The target is a GRAM domain-containing protein from Clostridium, possibly a single domain of it.

Target sequence: MNKIDIDKGEKIILWSQGSLWVRDSWRQGYFFLTSRRIVFNNVAKKTLEIKLNNIIKLGIEKRVWILGIRIRQLCIDFEDEQGNKRAFIALGKPKTWSSAIKDSMTLSIAERGIFNGTDSESADNTY

Starting antibody Fv, heavy (HC) and light (LC) chains, each numbered sequentially: VH: EVQLQQSGAELVKPGASVKLSCKASGYTFTDYIMHWVKQRPGQGLEWIGLIVPTSGNTYYNEKFKTRATLTVDKSSSTAYMQLSSLTSEDSAVYYCARSNFSPKRPSFDVWGTGTTVTVSS VL: QIVLTQSPALMAASPGEKVTITCSVSSSVARSFLHWYQQKSETSPKPWIYGTSNLASGVPIRFSGSGSGTSYSLTISSLEAEDAATYYCQQIGRGAFTFGGGTKLEIK

The predicted pose of the binder on its target:
């Protein structure tokens, strides 16, 4: 449950237990921040994957969680092949995760430009 | 209103150092990357480096890496650039500018008012 | 190291004319990482066009951007007096945010 398959050159930065909002319910599982993506794994082995390069917006909002309790949650706007999506993530240290994601996104911008000059180029050890 | 207010003009001697400030207002300081840009009179724009306000991590243009130091004070929403070993080639207007963390929109959307630095003996 | 070469460096045109400014990049770049800024005398640069073709907020629709690979352009369909400015292209690179040398546009 607290493991993910990582690619060559990919590093795990943080991991934590947490909840993902799916439809009308909270799914319990494990979140991983890597040098390339955010991954959610649950007991049913379902996954969410958010590539850092596809994040549009990152924020923290106080929202209703389980049992009607309002807590600070990570709110991630991201793009996938179906269009723009939004994830709500409840975990113990949302400010720590927000900072780490921001650092990883900044590094992704710097390294992407060095290894790929266009969106269509392939073969980047970092991505 | 989103603003980046920069410190006033500086007149300095060759070999000295200068520390420029950039105070942010109208937005959450730690939600954006801060950049510094140089513009010599009648010349184009040259990127100096960036700082991530939450962590203090920096990335520099190699040309400036040994002489420029970027810092932030999160409590005052202020970014700083110190430039050392000044020469006449450093006489310029210096801008701070912010960018989004998202790789989808990395352009500089808000620029500071600029600080003129004049290096003369 | 990526070099951005803008052409022309200086030009003048009459109101109503179509103006095209070019930005040549020494190696291919992603369209999403090519941006344009407008700078008027004695002021800070303003975001103008981002991701090759998207107008920044408040930019008149007479402006457009295009290009791919190593060749990009900014076009003004019908020049107005207020468009006199210097225009800079920018690309995002490894550890660098490189600018072109600028194109100064004057009104005849």

All structures and binding effects here come from computation, not measurement.

Trial 1, HC S55W/LC S28Y, ranks far worse than the starting design, which remains the reference. HC S55 in CDR-H2 hydrogen-bonds to target D103, while LC S28 only grazes target G117. The variant cannot be placed reliably, so its contacts are unknown, but tryptophan may be too bulky to replace that small donor.

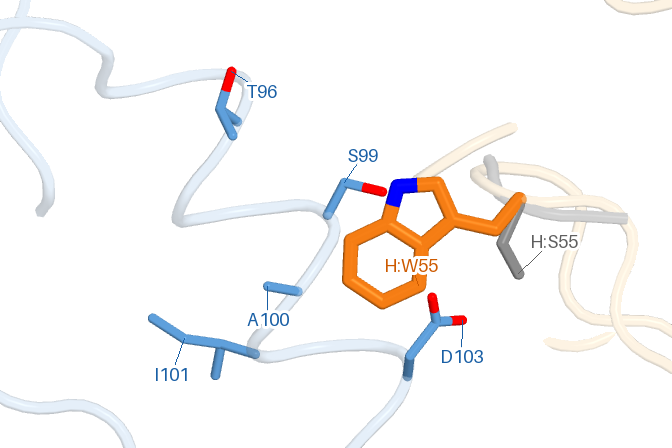
HC S55W (old side chain gray, new orange) is laid onto the earlier pose near target S99 and D103 (blue). The close-ups each come from a single predicted structure, whose polar contacts are dashed; some don't hold up in repeat predictions, and the text doesn't count them.

In trial 2, LC A30T/R94L leaves the ranking essentially unchanged and is not kept. LC T30 rests against target D119, which alanine hardly reached. In CDR-L3, leucine covers target G113 and I114 where arginine covered I114 and F115, suggesting an even trade of nonpolar contacts.

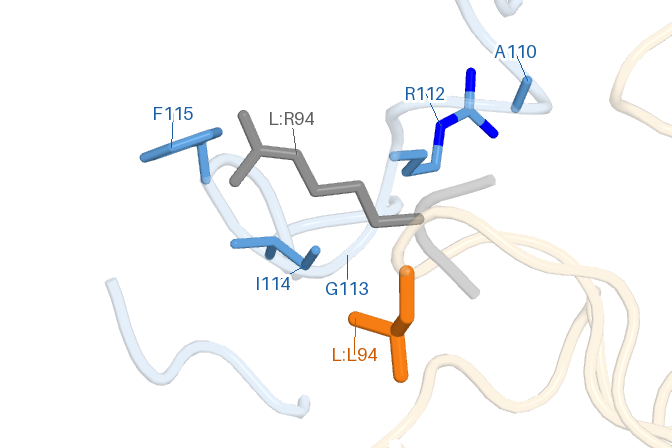
LC R94L is shown with target G113, I114 and F115.

LC I92F/G93K, trial 3, is predicted to destabilize the complex severely. In the reference, LC I92 brushes target I109 and LC G93 has no consistent partner. No dependable pose emerges, though CDR-L3 may lack room for the two larger side chains.

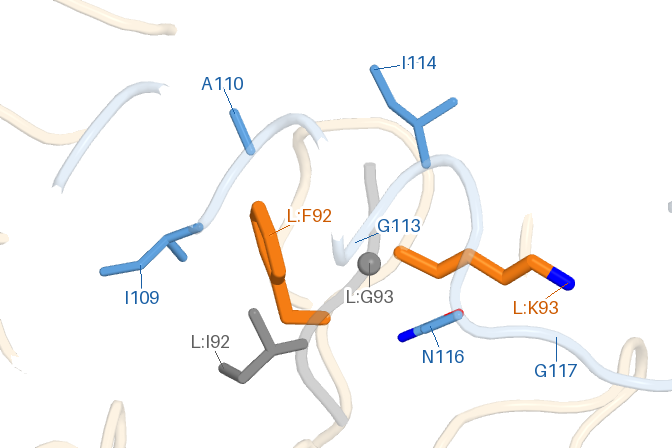
LC I92F/G93K is shown with target I109, A110 and I114.

With HC Y59G/LC S28E in trial 4, the modelled interface deteriorates sharply. The pose is uncertain, but glycine necessarily removes the CDR-H2 ring that lies against the helical target residues T106 and L107. That loss is a plausible cause, although the new charge near target G117 could contribute.

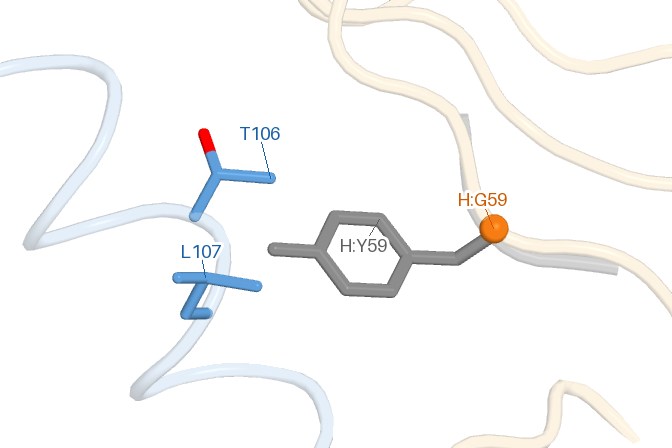
HC Y59G is shown with target T106 and L107.

Trial 5, HC L50R/F101Y, is far inferior by the score. HC L50 lies at the edge of target T106, and HC F101 leans on target K102. With no trustworthy pose, one can only infer that a charge and a hydroxyl may suit these nonpolar contacts poorly.

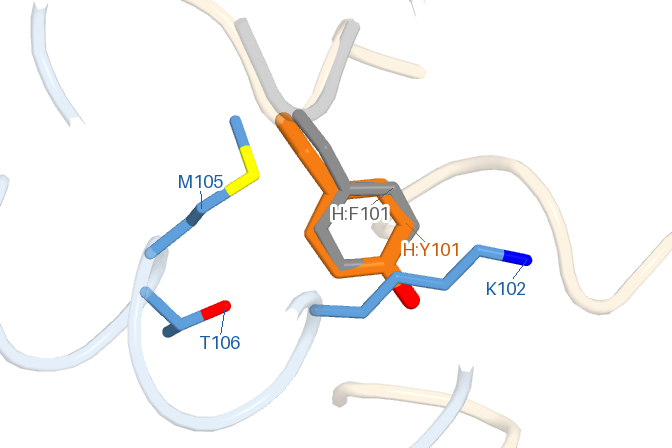
HC F101Y is shown with target K102, M105 and T106.

HC P103Y/LC F97W, trial 6, ranks better and becomes the reference. In CDR-H3, tyrosine keeps proline's contacts with target N53 and I109. The broader LC W97 ring extends from target I109 to A110, and the unchanged HC F101 gains target M105. Fuller coverage of this helix may explain the gain, though neither substitution is tested alone.

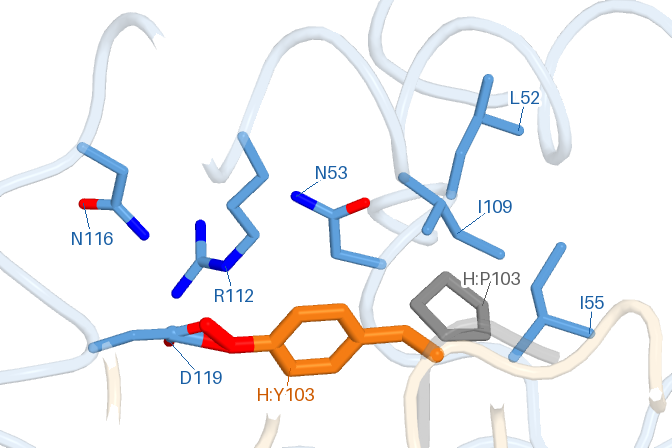
HC P103Y is shown with target N53 and I109.

In trial 7, HC Y103S/LC A30S is computed to be favorable, and both substitutions carry forward. HC S103 exchanges the ring's packing against target N53 and I109 for a hydrogen bond to the N53 backbone. LC residue 30 loses its faint contacts with target D119 and S120. The new bond may help, but the pose also shifts, obscuring the cause.

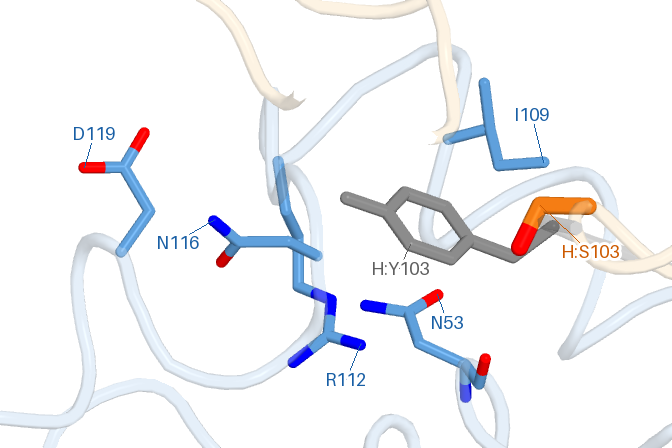
HC Y103S is shown with target N53 and I109.

Trial 8, LC G93S/G95Y, ranks worse than this reference. LC Y95 preserves the backbone-to-backbone hydrogen bond with target A110 and adds packing against target E111. LC residue 93 trades light contact with target I109 and G113 for R112. These contacts do not explain the decline; CDR-L3 may need the flexibility of one or both glycines.

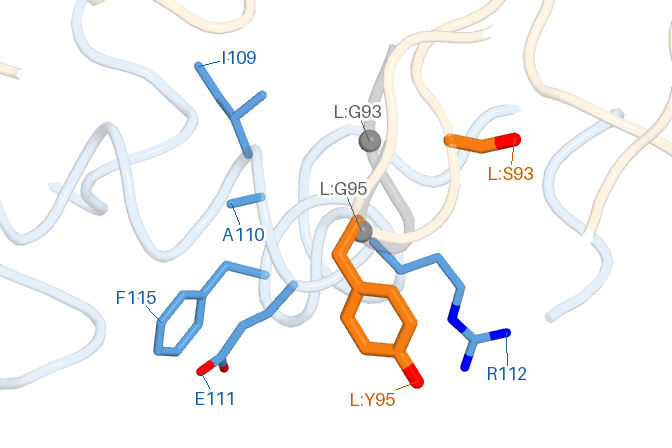
LC G93S/G95Y is shown with target A110, E111 and R112.

For trial 9, HC S55T/LC G93Y, the result is computed to be strongly unfavorable. The variant has no well-defined pose. Threonine retains a hydroxyl that could reach target D103, but its methyl might crowd the site. Alternatively, tyrosine may not fit where glycine skims target I109 and G113.

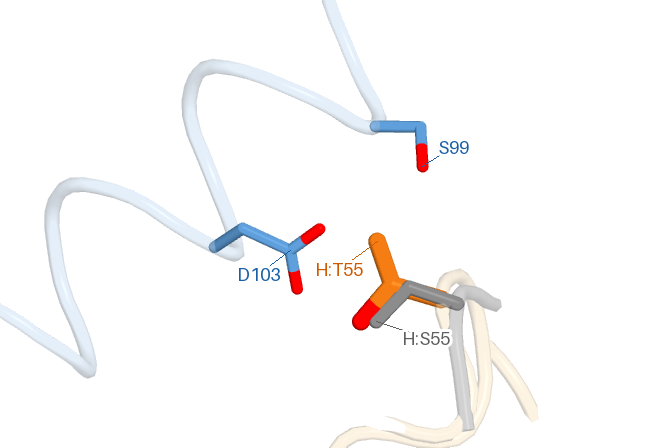
HC S55T is laid onto the earlier pose beside target S99 and D103.

HC N57K/S103Y, trial 10, is inferior by the score. HC K57 merely lies against target D103, losing asparagine's hydrogen bond without forming a salt bridge. HC Y103 contacts target L52, N53, I109 and I114 but gives up the bond to the N53 backbone. The added packing apparently fails to repay two lost hydrogen bonds.

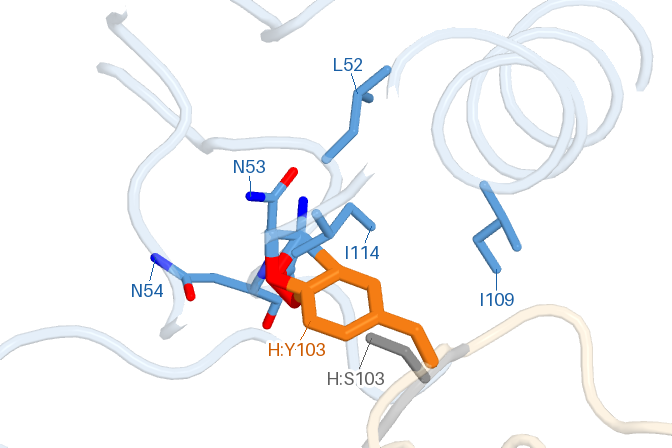
HC S103Y is shown with target L52, N53, I109 and I114.

Trial 11, HC S103K/LC F33L, is predicted to destabilize the complex greatly, and its pose is unresolved. The long lysine may be unable to reproduce serine's bond to the target N53 backbone. LC F33 has no stable target contact in this reference, but could support the neighboring loops.

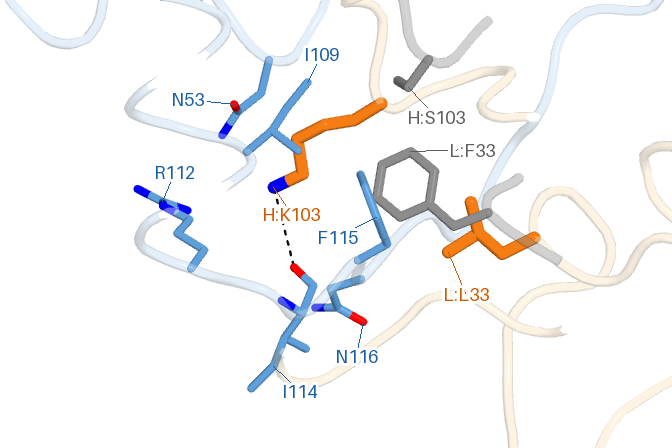
HC S103K/LC F33L is shown with target N53, I114 and F115.

With LC V29S/R31K/R94G in trial 12, the modelled interface improves, giving a new reference. In CDR-L1, two positions without regular partners now reach the target: LC S29 lies against F115, and LC K31 grazes F115 and N116. LC G94 loses arginine's contact with target G113 and just brushes A110. The pose shifts, perhaps because removing the arginines lets the target loop settle closer, but the three effects cannot be separated.

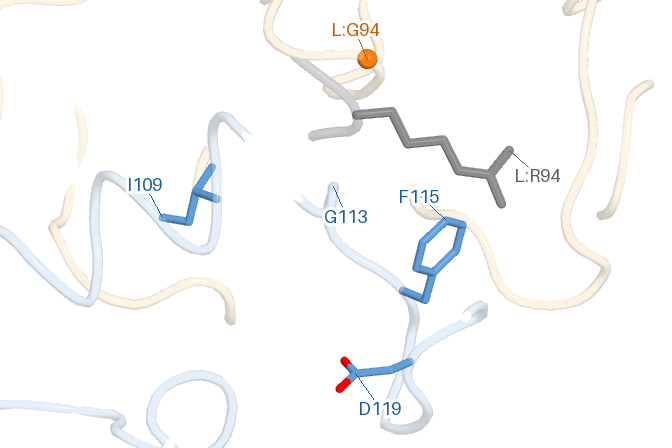
LC R94G is shown with target I109, G113 and F115.

Trial 13, HC S55L/N100W/S103Y, ranks far worse and yields no reliable pose. It removes the serines that hydrogen-bond to target D103 and the N53 backbone, and puts a large ring where HC N100 lightly meets target I56. Lost bonds and crowding are both plausible causes.

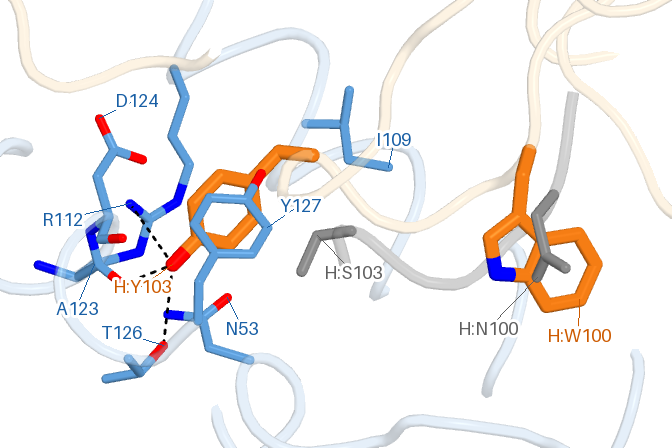
HC N100W/S103Y is shown with target N53, I109 and R112.

In trial 14, HC S103L/LC K31V/W97Y, the modelled interface deteriorates greatly and the placement is uncertain. Leucine has no hydroxyl for the target N53 backbone, and tyrosine offers less surface than tryptophan to target I109 and A110. Valine also replaces a lysine only loosely touching target F115 and N116.

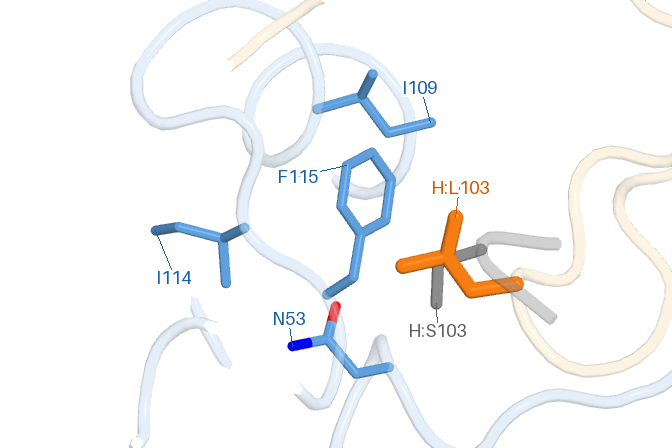
HC S103L is shown with target N53, I109 and I114.

The best design is the reference from trial 12, which carries HC P103S and LC V29S/A30S/R31K/R94G/F97W. It ranks far better than the start and has a confidently predicted interface.

Final sequence: VH: EVQLQQSGAELVKPGASVKLSCKASGYTFTDYIMHWVKQRPGQGLEWIGLIVPTSGNTYYNEKFKTRATLTVDKSSSTAYMQLSSLTSEDSAVYYCARSNFSSKRPSFDVWGTGTTVTVSS VL: QIVLTQSPALMAASPGEKVTITCSVSSSSSKSFLHWYQQKSETSPKPWIYGTSNLASGVPIRFSGSGSGTSYSLTISSLEAEDAATYYCQQIGGGAWTFGGGTKLEIK

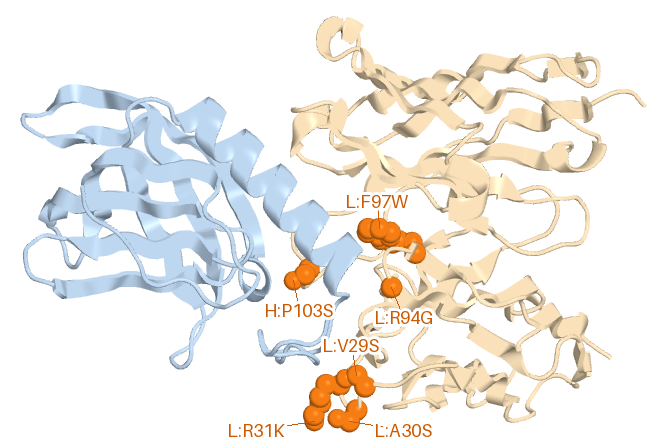
The final complex shows the target in pale blue, the binder in pale orange and the changed side chains as orange spheres.

The predictions favor a binder that covers the target helix from K102 to A110 with nonpolar and aromatic side chains. HC I33, L50, V52 and Y59 surround target T106, HC F101 covers K102 and M105, and LC W97 covers I109 and A110. The following target loop, I114 to N116, is met by HC P106 and LC S29, F33 and I92.

Around this core, they favor well-placed polar groups: HC S55 and N57 for target D103, and HC S102 and S103 for the target backbone at I55 and N53. HC D31 and K104 form salt bridges with target K102 and E79, while the backbones of HC T30 and LC G95 bond to target K102 and A110.

Glycines at LC 93 to 95 suit the modelled fit. Since every trial combines substitutions, the cautions are inferences: avoid enlarging HC S55 or LC G93, stripping the HC Y59 ring, or trading hydrogen bonds for bulk.